The target is tRNA 2-thiouridine synthesizing protein A from Actinomycetes.

Target sequence: MDAQVSPVVLDGGDRRCVVLLIELRKLIATLPPGALVHLIATDPAAPLDLPAWCHLTGHSYLGPVPGDRPTYAVEVTPDATPTDAKHPWRPTP

Starting nanobody, numbered sequentially along its chain: QVQLQESGGGLVQPGGSLRLSCAASGFPIYHHQMSWVRQAPGEGREWVSSILVRHNVIYYADSVKGRFTIARDNVKNTLYLLMDSLKSDDTAVYYCARYDHYNEYDSWGQGTQVTVSS

Predicted structure:
């Protein structure tokens, strides 16, 4: 019943987190509030940087989810603080 | 004070069914990934099932797919695990747990014993 929800997948591969967050920001800009993103990322900084970036922006970090490669769930939140297009740790309220 | 309280375990015969409950207090489960994890005697913990509660996105370990169903009731703030077609290998203490922001469980219940005995 409920396992048929299809989150939006962002395959970040082995990219470093600054690049991953730029790509995540771009993707989120195309999504409605409440959307679920599965971010695939092998950078060992991802499980630290993703929750911190979600705290900075106001998006919801839902934690790791099962997958063949390391995968993390993020929910798009209304009224989140945008970040600069090239500097993902720089808020642009 | 975050609390998780499991209940509903017991002794069943193979092929039997049980429904486990996890009543949560001190936080709304709606905003979290919640999980069932089990531990058989002398073994490590084994992940069973998880749910992204708001989105109702559900994951199962291969060993329980088709037999177990995770569910939630947001009004009662309660997580469920419906177990069918139970086997002796399902004998374990079952815990519900909440993920925190650092990719580990930060809250656990005390567990409920499920024993499948032929």

All structures here are computed, so read every effect on binding as a prediction rather than a measurement.

## Variant 1

How do p.Tyr59Glu and p.His101Phe alter recognition of the target? The binder's Tyr59, in CDR2, hydrogen-bonds to target His38 and rests against His38, Val65 and Pro66. Its His101, in CDR3, grazes target Pro47, Pro51 and Tyr61.

Predicted recognition worsens sharply, and no reliable bound arrangement emerges. Losing the well-packed tyrosine ring is a plausible cause, though either mutation could contribute.

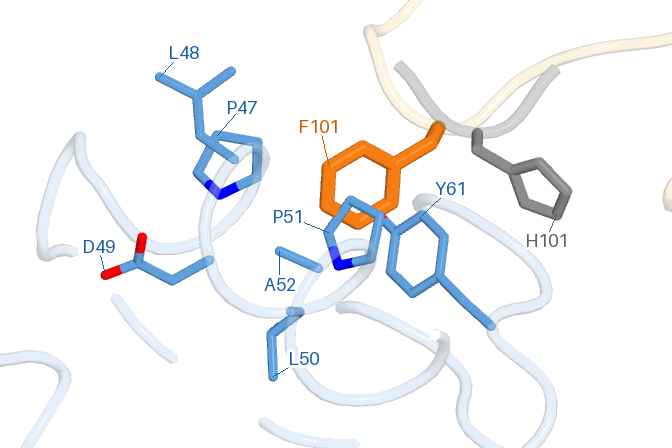
p.His101Phe is overlaid on the starting pose, with the old side chain gray, the new one orange, and target residues including Pro47, Pro51 and Tyr61 blue. Only one of the repeated predictions is pictured each time, with dashes for its possible hydrogen bonds; some don't hold up in repeat predictions, and the text doesn't count them.

## Variant 2

Is predicted binding better after p.Arg54Asn and p.His101Trp, or not? Arg54 in CDR2 forms a salt bridge with target Glu75, while binder His101 makes only glancing contact.

It is predicted to be much worse, with no convincing complex. Neutral asparagine cannot keep the charge pairing, and tryptophan may be too bulky at 101.

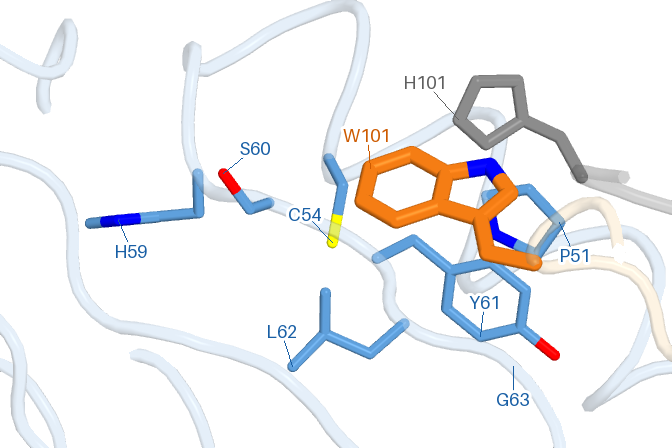
p.His101Trp is laid onto the starting pose near target Pro51, Tyr61 and Leu62.

## Variant 3

Is it true that p.Gln33Arg, p.Tyr99Thr and p.Asn103Asp together weaken modelled binding? Gln33 in CDR1 hydrogen-bonds to the target backbone at Leu62 and Pro64. In CDR3, Tyr99 and Asn103 lie against target Pro64, and Asn103 hydrogen-bonds to target Tyr61 and the Pro47 backbone.

Yes, predicted binding is far poorer, and the binder cannot be placed with confidence. Two new charges near a largely nonpolar stretch may be hard to accommodate.

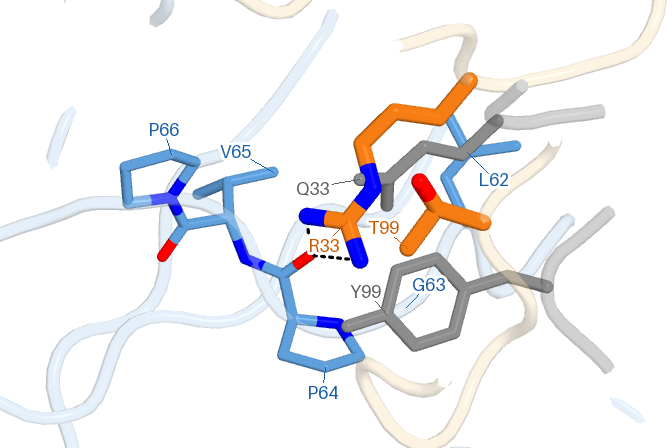
p.Gln33Arg and p.Tyr99Thr appear beside target residues Leu62 to Pro66.

## Variant 4

Which is predicted to bind more strongly, the running best or the variant with p.Leu52Tyr and p.Asn103Gly? Leu52 in CDR2 nestles among target Leu36, Leu62 and Val65, while binder Asn103 contacts target Pro47, Tyr61 and Pro64.

The running best leads by a wide predicted margin. The variant has no dependable pose. Tyrosine may crowd the hydrophobic patch, but this pairing cannot separate the two effects.

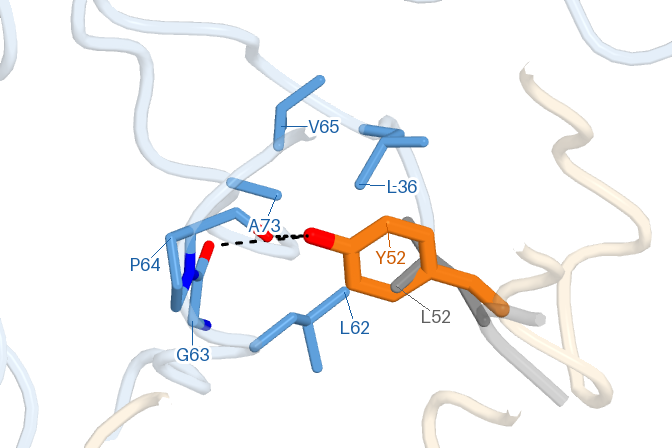
p.Leu52Tyr is shown among target Leu36, Leu62, Val65 and Ala73.

## Variant 5

Is p.Arg54Ser with p.Asn103Tyr an upgrade or a downgrade? Binder Arg54 pairs with target Glu75, and binder Asn103 hydrogen-bonds to target Tyr61 and the Pro47 backbone.

It is a large predicted downgrade, leaving the binding mode unresolved. Serine cannot replace the salt bridge, and a large ring at 103 may add a steric problem.

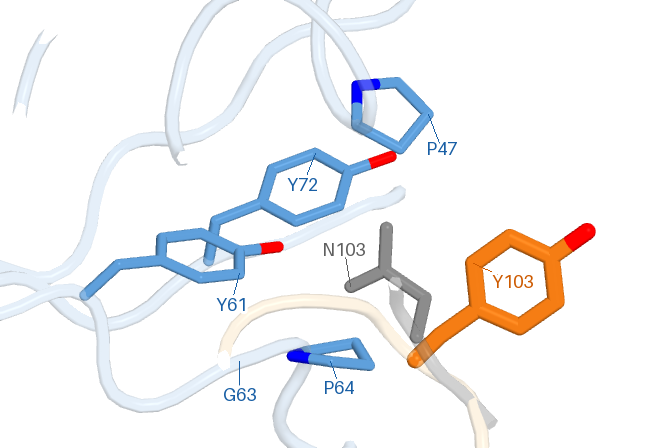
p.Asn103Tyr is overlaid on the starting pose near target Pro47, Tyr61 and Pro64.

## Variant 6

How does recognition change with p.Ile58Thr, p.Tyr99Val and p.His101Thr? Ile58 in CDR2 has no lasting target contact. Binder Tyr99 leans on target Pro64, and binder His101 skims target Pro47, Pro51 and Tyr61.

Predicted recognition improves, and all three mutations enter the running best. Thr101 settles against target Tyr61 and Gly63, Thr58 brushes target Gln4, and Val99 makes no persistent contact. Binder His55 gains a hydrogen bond to target Glu75. Meanwhile, binder Gln33 loses its bond to target Leu62, and binder Leu52 loses its packing against target Leu36 and Leu62. Compact threonine may fit better at 101, although the credit belongs to the set.

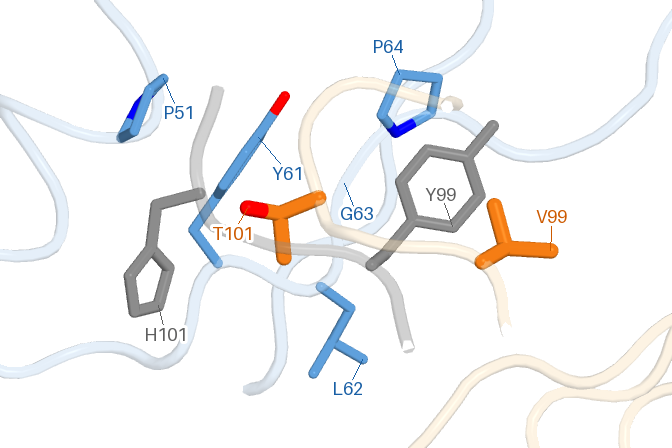
p.His101Thr and p.Tyr99Val appear with target Tyr61, Gly63 and Pro64.

## Variant 7

Is computed binding better after p.Asn103Gly alone? In the running best, Asn103 lies against target Pro64.

Yes, it is predicted to be better, and the mutation is kept. Gly103 only grazes that proline, so the contacts do not explain the gain. Glycine may let CDR3 adopt a more comfortable shape. This casts suspicion on p.Leu52Tyr in variant 4, though the background differed.

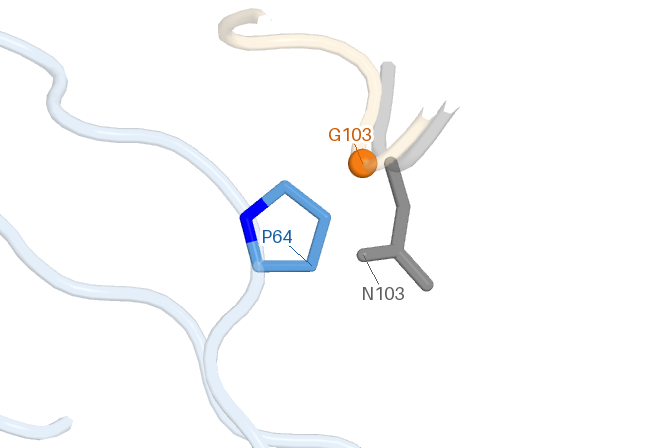
p.Asn103Gly is shown beside target Pro64.

## Variant 8

Do p.Asn56Gly and p.Thr101Pro make for poorer predicted binding than the running best? Asn56 in CDR2 rests on target Gln4 and hydrogen-bonds to it through its own backbone. Binder Thr101 now sits against target Tyr61 and Leu62.

Yes, modelled binding is poorer. Gly56 scarcely reaches target Gln4, and Pro101 only skims target Tyr61 through Pro64. Proline's constrained backbone may keep CDR3 from packing closely.

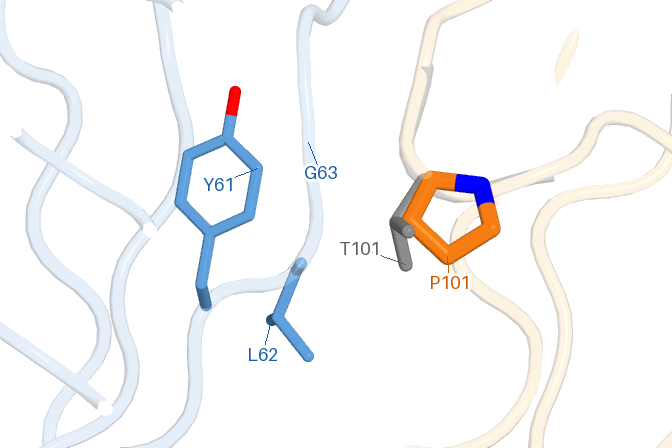
p.Thr101Pro appears alongside target Tyr61, Leu62 and Gly63.

## Variant 9

How does the combination of p.Leu52Thr, p.Arg54Gly and p.Tyr102Leu rank against the running best? Binder Leu52 currently contacts target Leu36 and Val65, binder Arg54 pairs with target Glu75, and Tyr102 in CDR3 brushes target Pro64.

The running best is predicted to bind far more strongly, and the variant finds no credible pose. Removing a salt bridge while shrinking a hydrophobic side chain probably costs CDR2 too much.

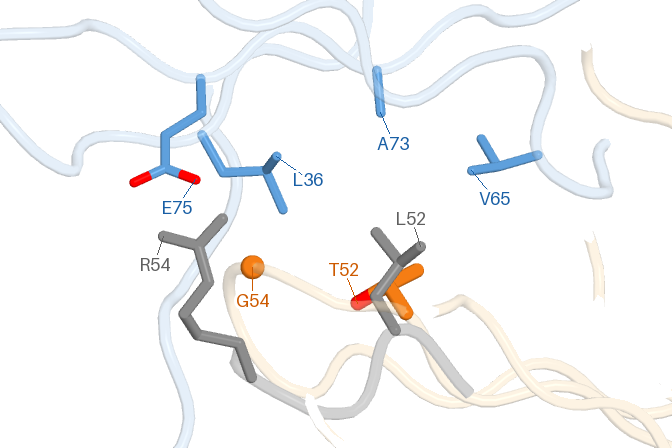
p.Leu52Thr and p.Arg54Gly are laid onto the earlier pose near target Leu36, Val65 and Glu75.

## Variant 10

Are p.Tyr59Thr and p.Tyr102Pro a step up or down? Binder Tyr59 hydrogen-bonds to target His38 and covers target Val65 and Pro66, while binder Tyr102 lightly touches target Pro64.

They are a long step down in predicted binding, with no trustworthy complex. Threonine has a hydroxyl but probably lacks the reach to stand in for tyrosine, and proline may also distort CDR3.

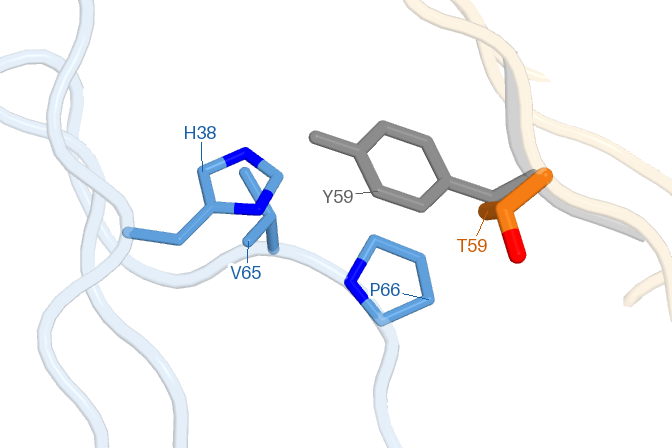
p.Tyr59Thr is overlaid on the earlier pose with target His38, Val65 and Pro66.

## Variant 11

Is p.Asn56Gly alone expected to make binding tighter or looser? Binder Asn56 meets target Gln4 through packing and a backbone hydrogen bond.

Neither: predicted binding is about the same, and the running best keeps asparagine. Gly56 has no lasting target contact, so those interactions seem dispensable. By inference, proline was the main problem in variant 8.

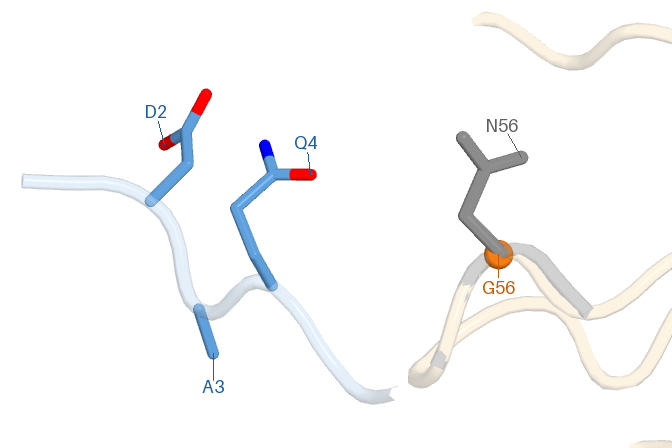
p.Asn56Gly is shown near target Asp2, Ala3 and Gln4.

## Variant 12

What do p.Gln33Leu and p.Val57Asn do to recognition? Binder Gln33 hydrogen-bonds to the backbone of target Pro64. Val57 in CDR2 grazes target Gln4, Val5, Pro7, Leu36 and His38.

Predicted recognition worsens. Asn57 packs against target Pro7 and Leu36, but Leu33 hardly reaches target Pro64, and binder Thr101 loses its packing with target Leu62. Leucine's side chain cannot donate a hydrogen bond, which may explain part of the decline.

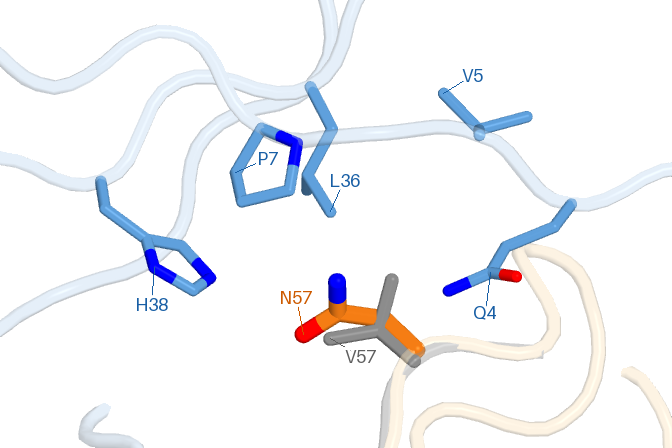
p.Val57Asn appears among target Gln4, Val5, Pro7, Leu36 and His38.

## Variant 13

Is modelled binding better after p.His32Ser, p.Leu52Phe and p.Asn56Gly, or not? His32 in CDR1 has no regular target partner. Binder Leu52 touches target Leu36 and Val65, and binder Asn56 touches target Gln4.

It is predicted to be far worse. Ser32 and Gly56 make no sustained contact, while Phe52 lies against target Leu62, Val65 and Ala73. Binder His55 and Val57 gain packing, but binder Gln33 loses its bond to target Pro64, and binder Ser50 loses its packing with target Pro66. The larger ring may shift how the binder sits, so that new contacts displace more useful ones.

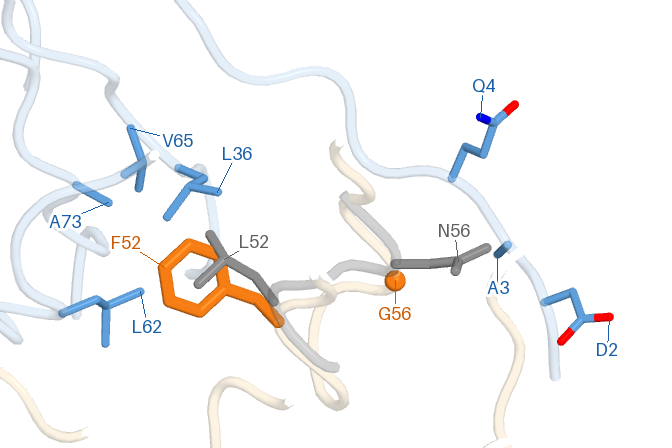
p.Leu52Phe and p.Asn56Gly are shown with target Gln4, Leu36, Leu62, Val65 and Ala73.

## Variant 14

Is it true that p.Ser50Tyr, p.Leu52Ile and p.Arg54Ser weaken predicted binding? All lie in CDR2, where Ser50 meets target Pro66, Leu52 meets target Leu36 and Val65, and Arg54 pairs with target Glu75.

Yes, computed binding is much weaker, and the binder's placement is uncertain. The missing positive charge, crowding at 50 and altered branching at 52 could each contribute.

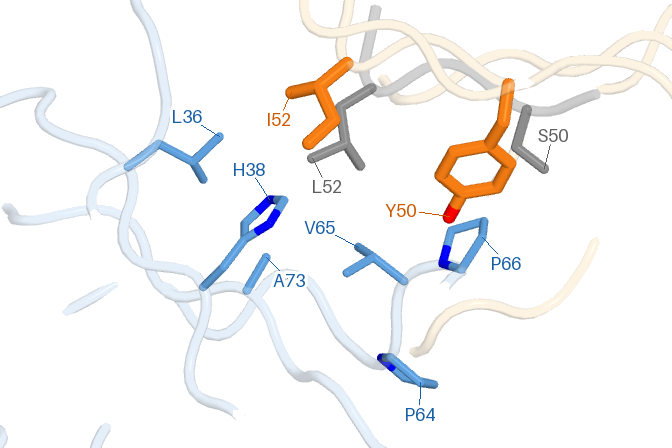
p.Leu52Ile and p.Ser50Tyr appear near target Leu36, Val65 and Pro66.

## Variant 15

Which is expected to bind more strongly, the running best or the variant with p.Arg54Lys and p.Asp100Asn? Binder Arg54 forms the salt bridge to target Glu75, while Asp100 in CDR3 has no stable target contact.

The variant is predicted to be stronger and becomes the running best. Lys54 preserves the salt bridge, and Asn100 still has no regular partner. The contacts do not explain the gain, which could come from either mutation.

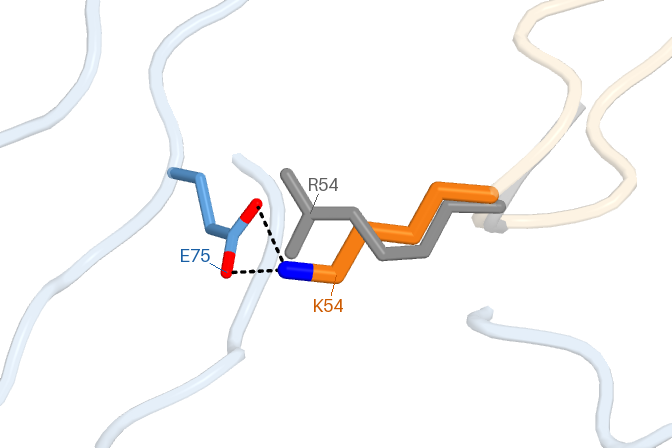
p.Arg54Lys is shown with target Glu75.

## Variant 16

Is p.His55Asp an upgrade or a downgrade? His55 in CDR2 shares a backbone-to-backbone hydrogen bond with target Val5, rests against target Val5 and Leu36, and hydrogen-bonds to target Glu75.

It is a severe predicted downgrade, with no reliable pose. Aspartate probably repels the glutamate and suits the neighbouring nonpolar side chains poorly.

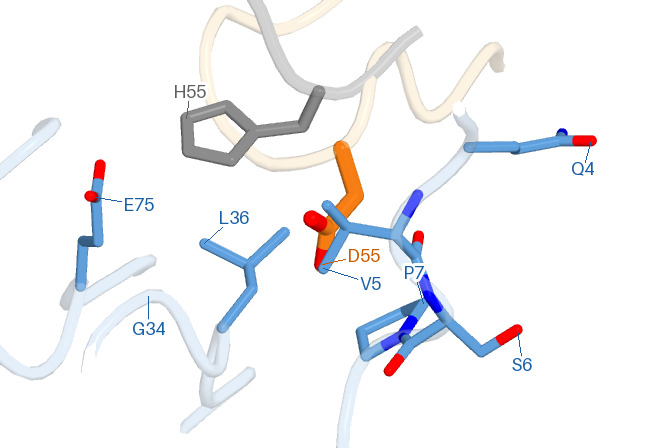
p.His55Asp is laid onto the earlier pose near target Val5, Leu36 and Glu75.

## Variant 17

Is the p.Thr101Asp variant predicted to bind more tightly or more loosely than the running best? Binder Thr101 sits against target Tyr61 and Leu62.

It is expected to bind more loosely. Asp101 only brushes target Tyr61, Gly63 and Pro64. Exchanging threonine's methyl and hydroxyl groups for a strongly hydrated carboxylate probably discourages close packing.

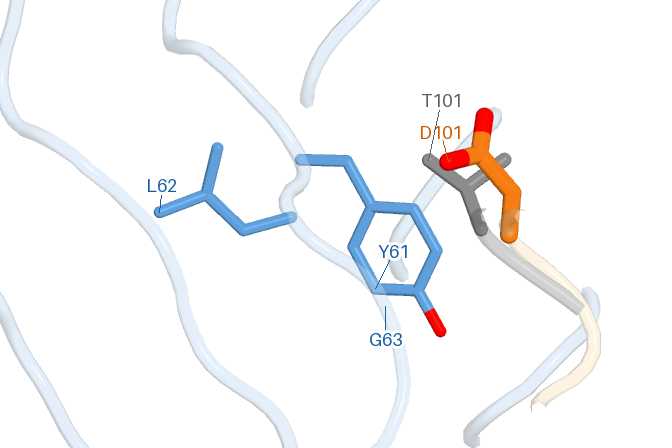
p.Thr101Asp appears beside target Tyr61, Leu62 and Gly63.

## Variant 18

How does p.Gln33Phe alter recognition? Binder Gln33 supplies a hydrogen bond to the backbone of target Pro64.

Modelled recognition worsens. Phe33 rests on target Val65 and Pro66, but the hydrogen bond is gone and binder Leu52 no longer packs against that valine. The ring's contacts apparently fail to repay these losses.

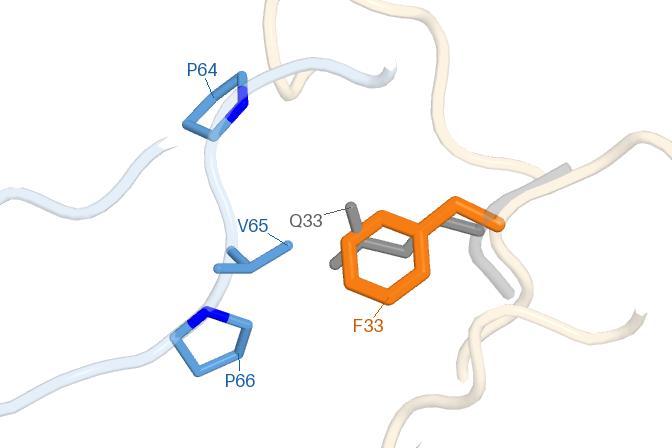
p.Gln33Phe is shown with target Pro64, Val65 and Pro66.

## Variant 19

Is computed binding better after p.Asn56Arg, p.Thr101Glu and p.Gly103Leu, or not? Binder Asn56 leans on target Gln4. In CDR3, Thr101 contacts target Tyr61 and Leu62, and Gly103 grazes target Pro64.

It is predicted to be much worse, and no convincing complex forms. An acid at 101 and added bulk at 103 are plausible causes, given variants 17 and 7, though the arginine may also matter.

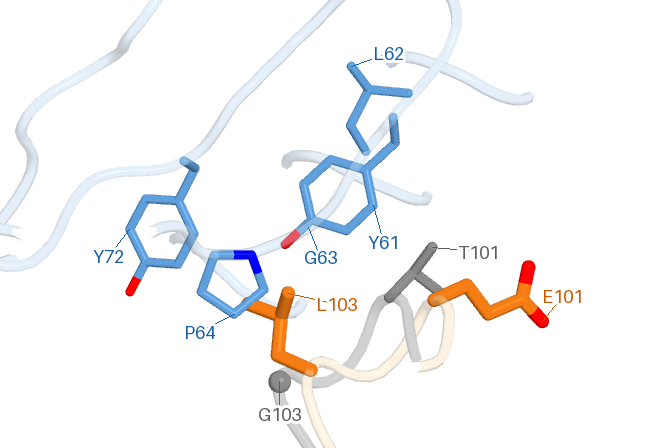
p.Thr101Glu and p.Gly103Leu are overlaid on the earlier pose near target Tyr61, Leu62 and Pro64.

## What the predictions favor

The overall best is variant 15, predicted to bind far better than the start and modelled with a confident interface. It carries p.Arg54Lys, p.Ile58Thr, p.Tyr99Val, p.Asp100Asn, p.His101Thr and p.Asn103Gly.

Final sequence: QVQLQESGGGLVQPGGSLRLSCAASGFPIYHHQMSWVRQAPGEGREWVSSILVKHNVTYYADSVKGRFTIARDNVKNTLYLLMDSLKSDDTAVYYCARVNTYGEYDSWGQGTQVTVSS

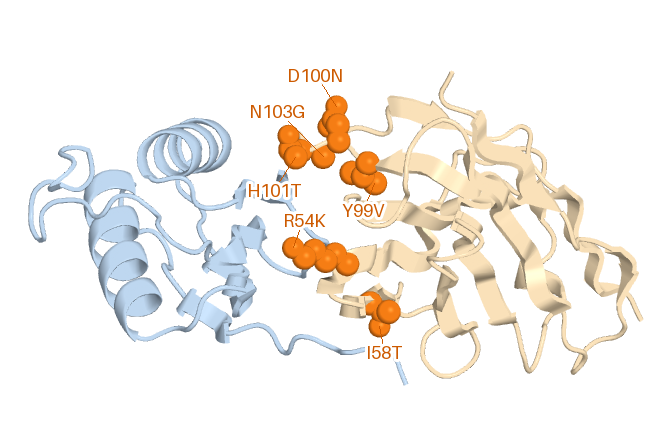
The whole final complex shows the target in pale blue and the binder in pale orange, with side chains that differ from the start as orange spheres.

CDR2 carries much of the modelled interface. The predictions favor a positive residue at 54 and histidine at 55, both engaging target Glu75, with the histidine also resting on target Val5 and Leu36. They favor leucine at 52 against target Val65, and tyrosine at 59 across target His38, Val65 and Pro66. Positions 52, 54 and 59 were only changed alongside others, so those preferences are inferred. Binder Val57 adds packing against target Pro7 and Leu36, whereas position 56 tolerates glycine.

Around this core, binder Trp47 and Ser50 meet target Pro66, and framework Arg72 forms a salt bridge with target Asp2. The predictions favor glutamine at binder position 33 to hydrogen-bond with the target's Pro64 backbone. In CDR3, they favor a compact, neutral threonine at 101 against target Tyr61 and Leu62, and glycine at 103.

The clearest things to avoid in the binder are aspartate at 55 or 101 and phenylalanine at 33, each predicted to weaken binding on its own. The combined mutations also argue against removing the charge at 54, losing the ring at 59, replacing leucine at 52, or placing proline or a large aromatic residue at 101.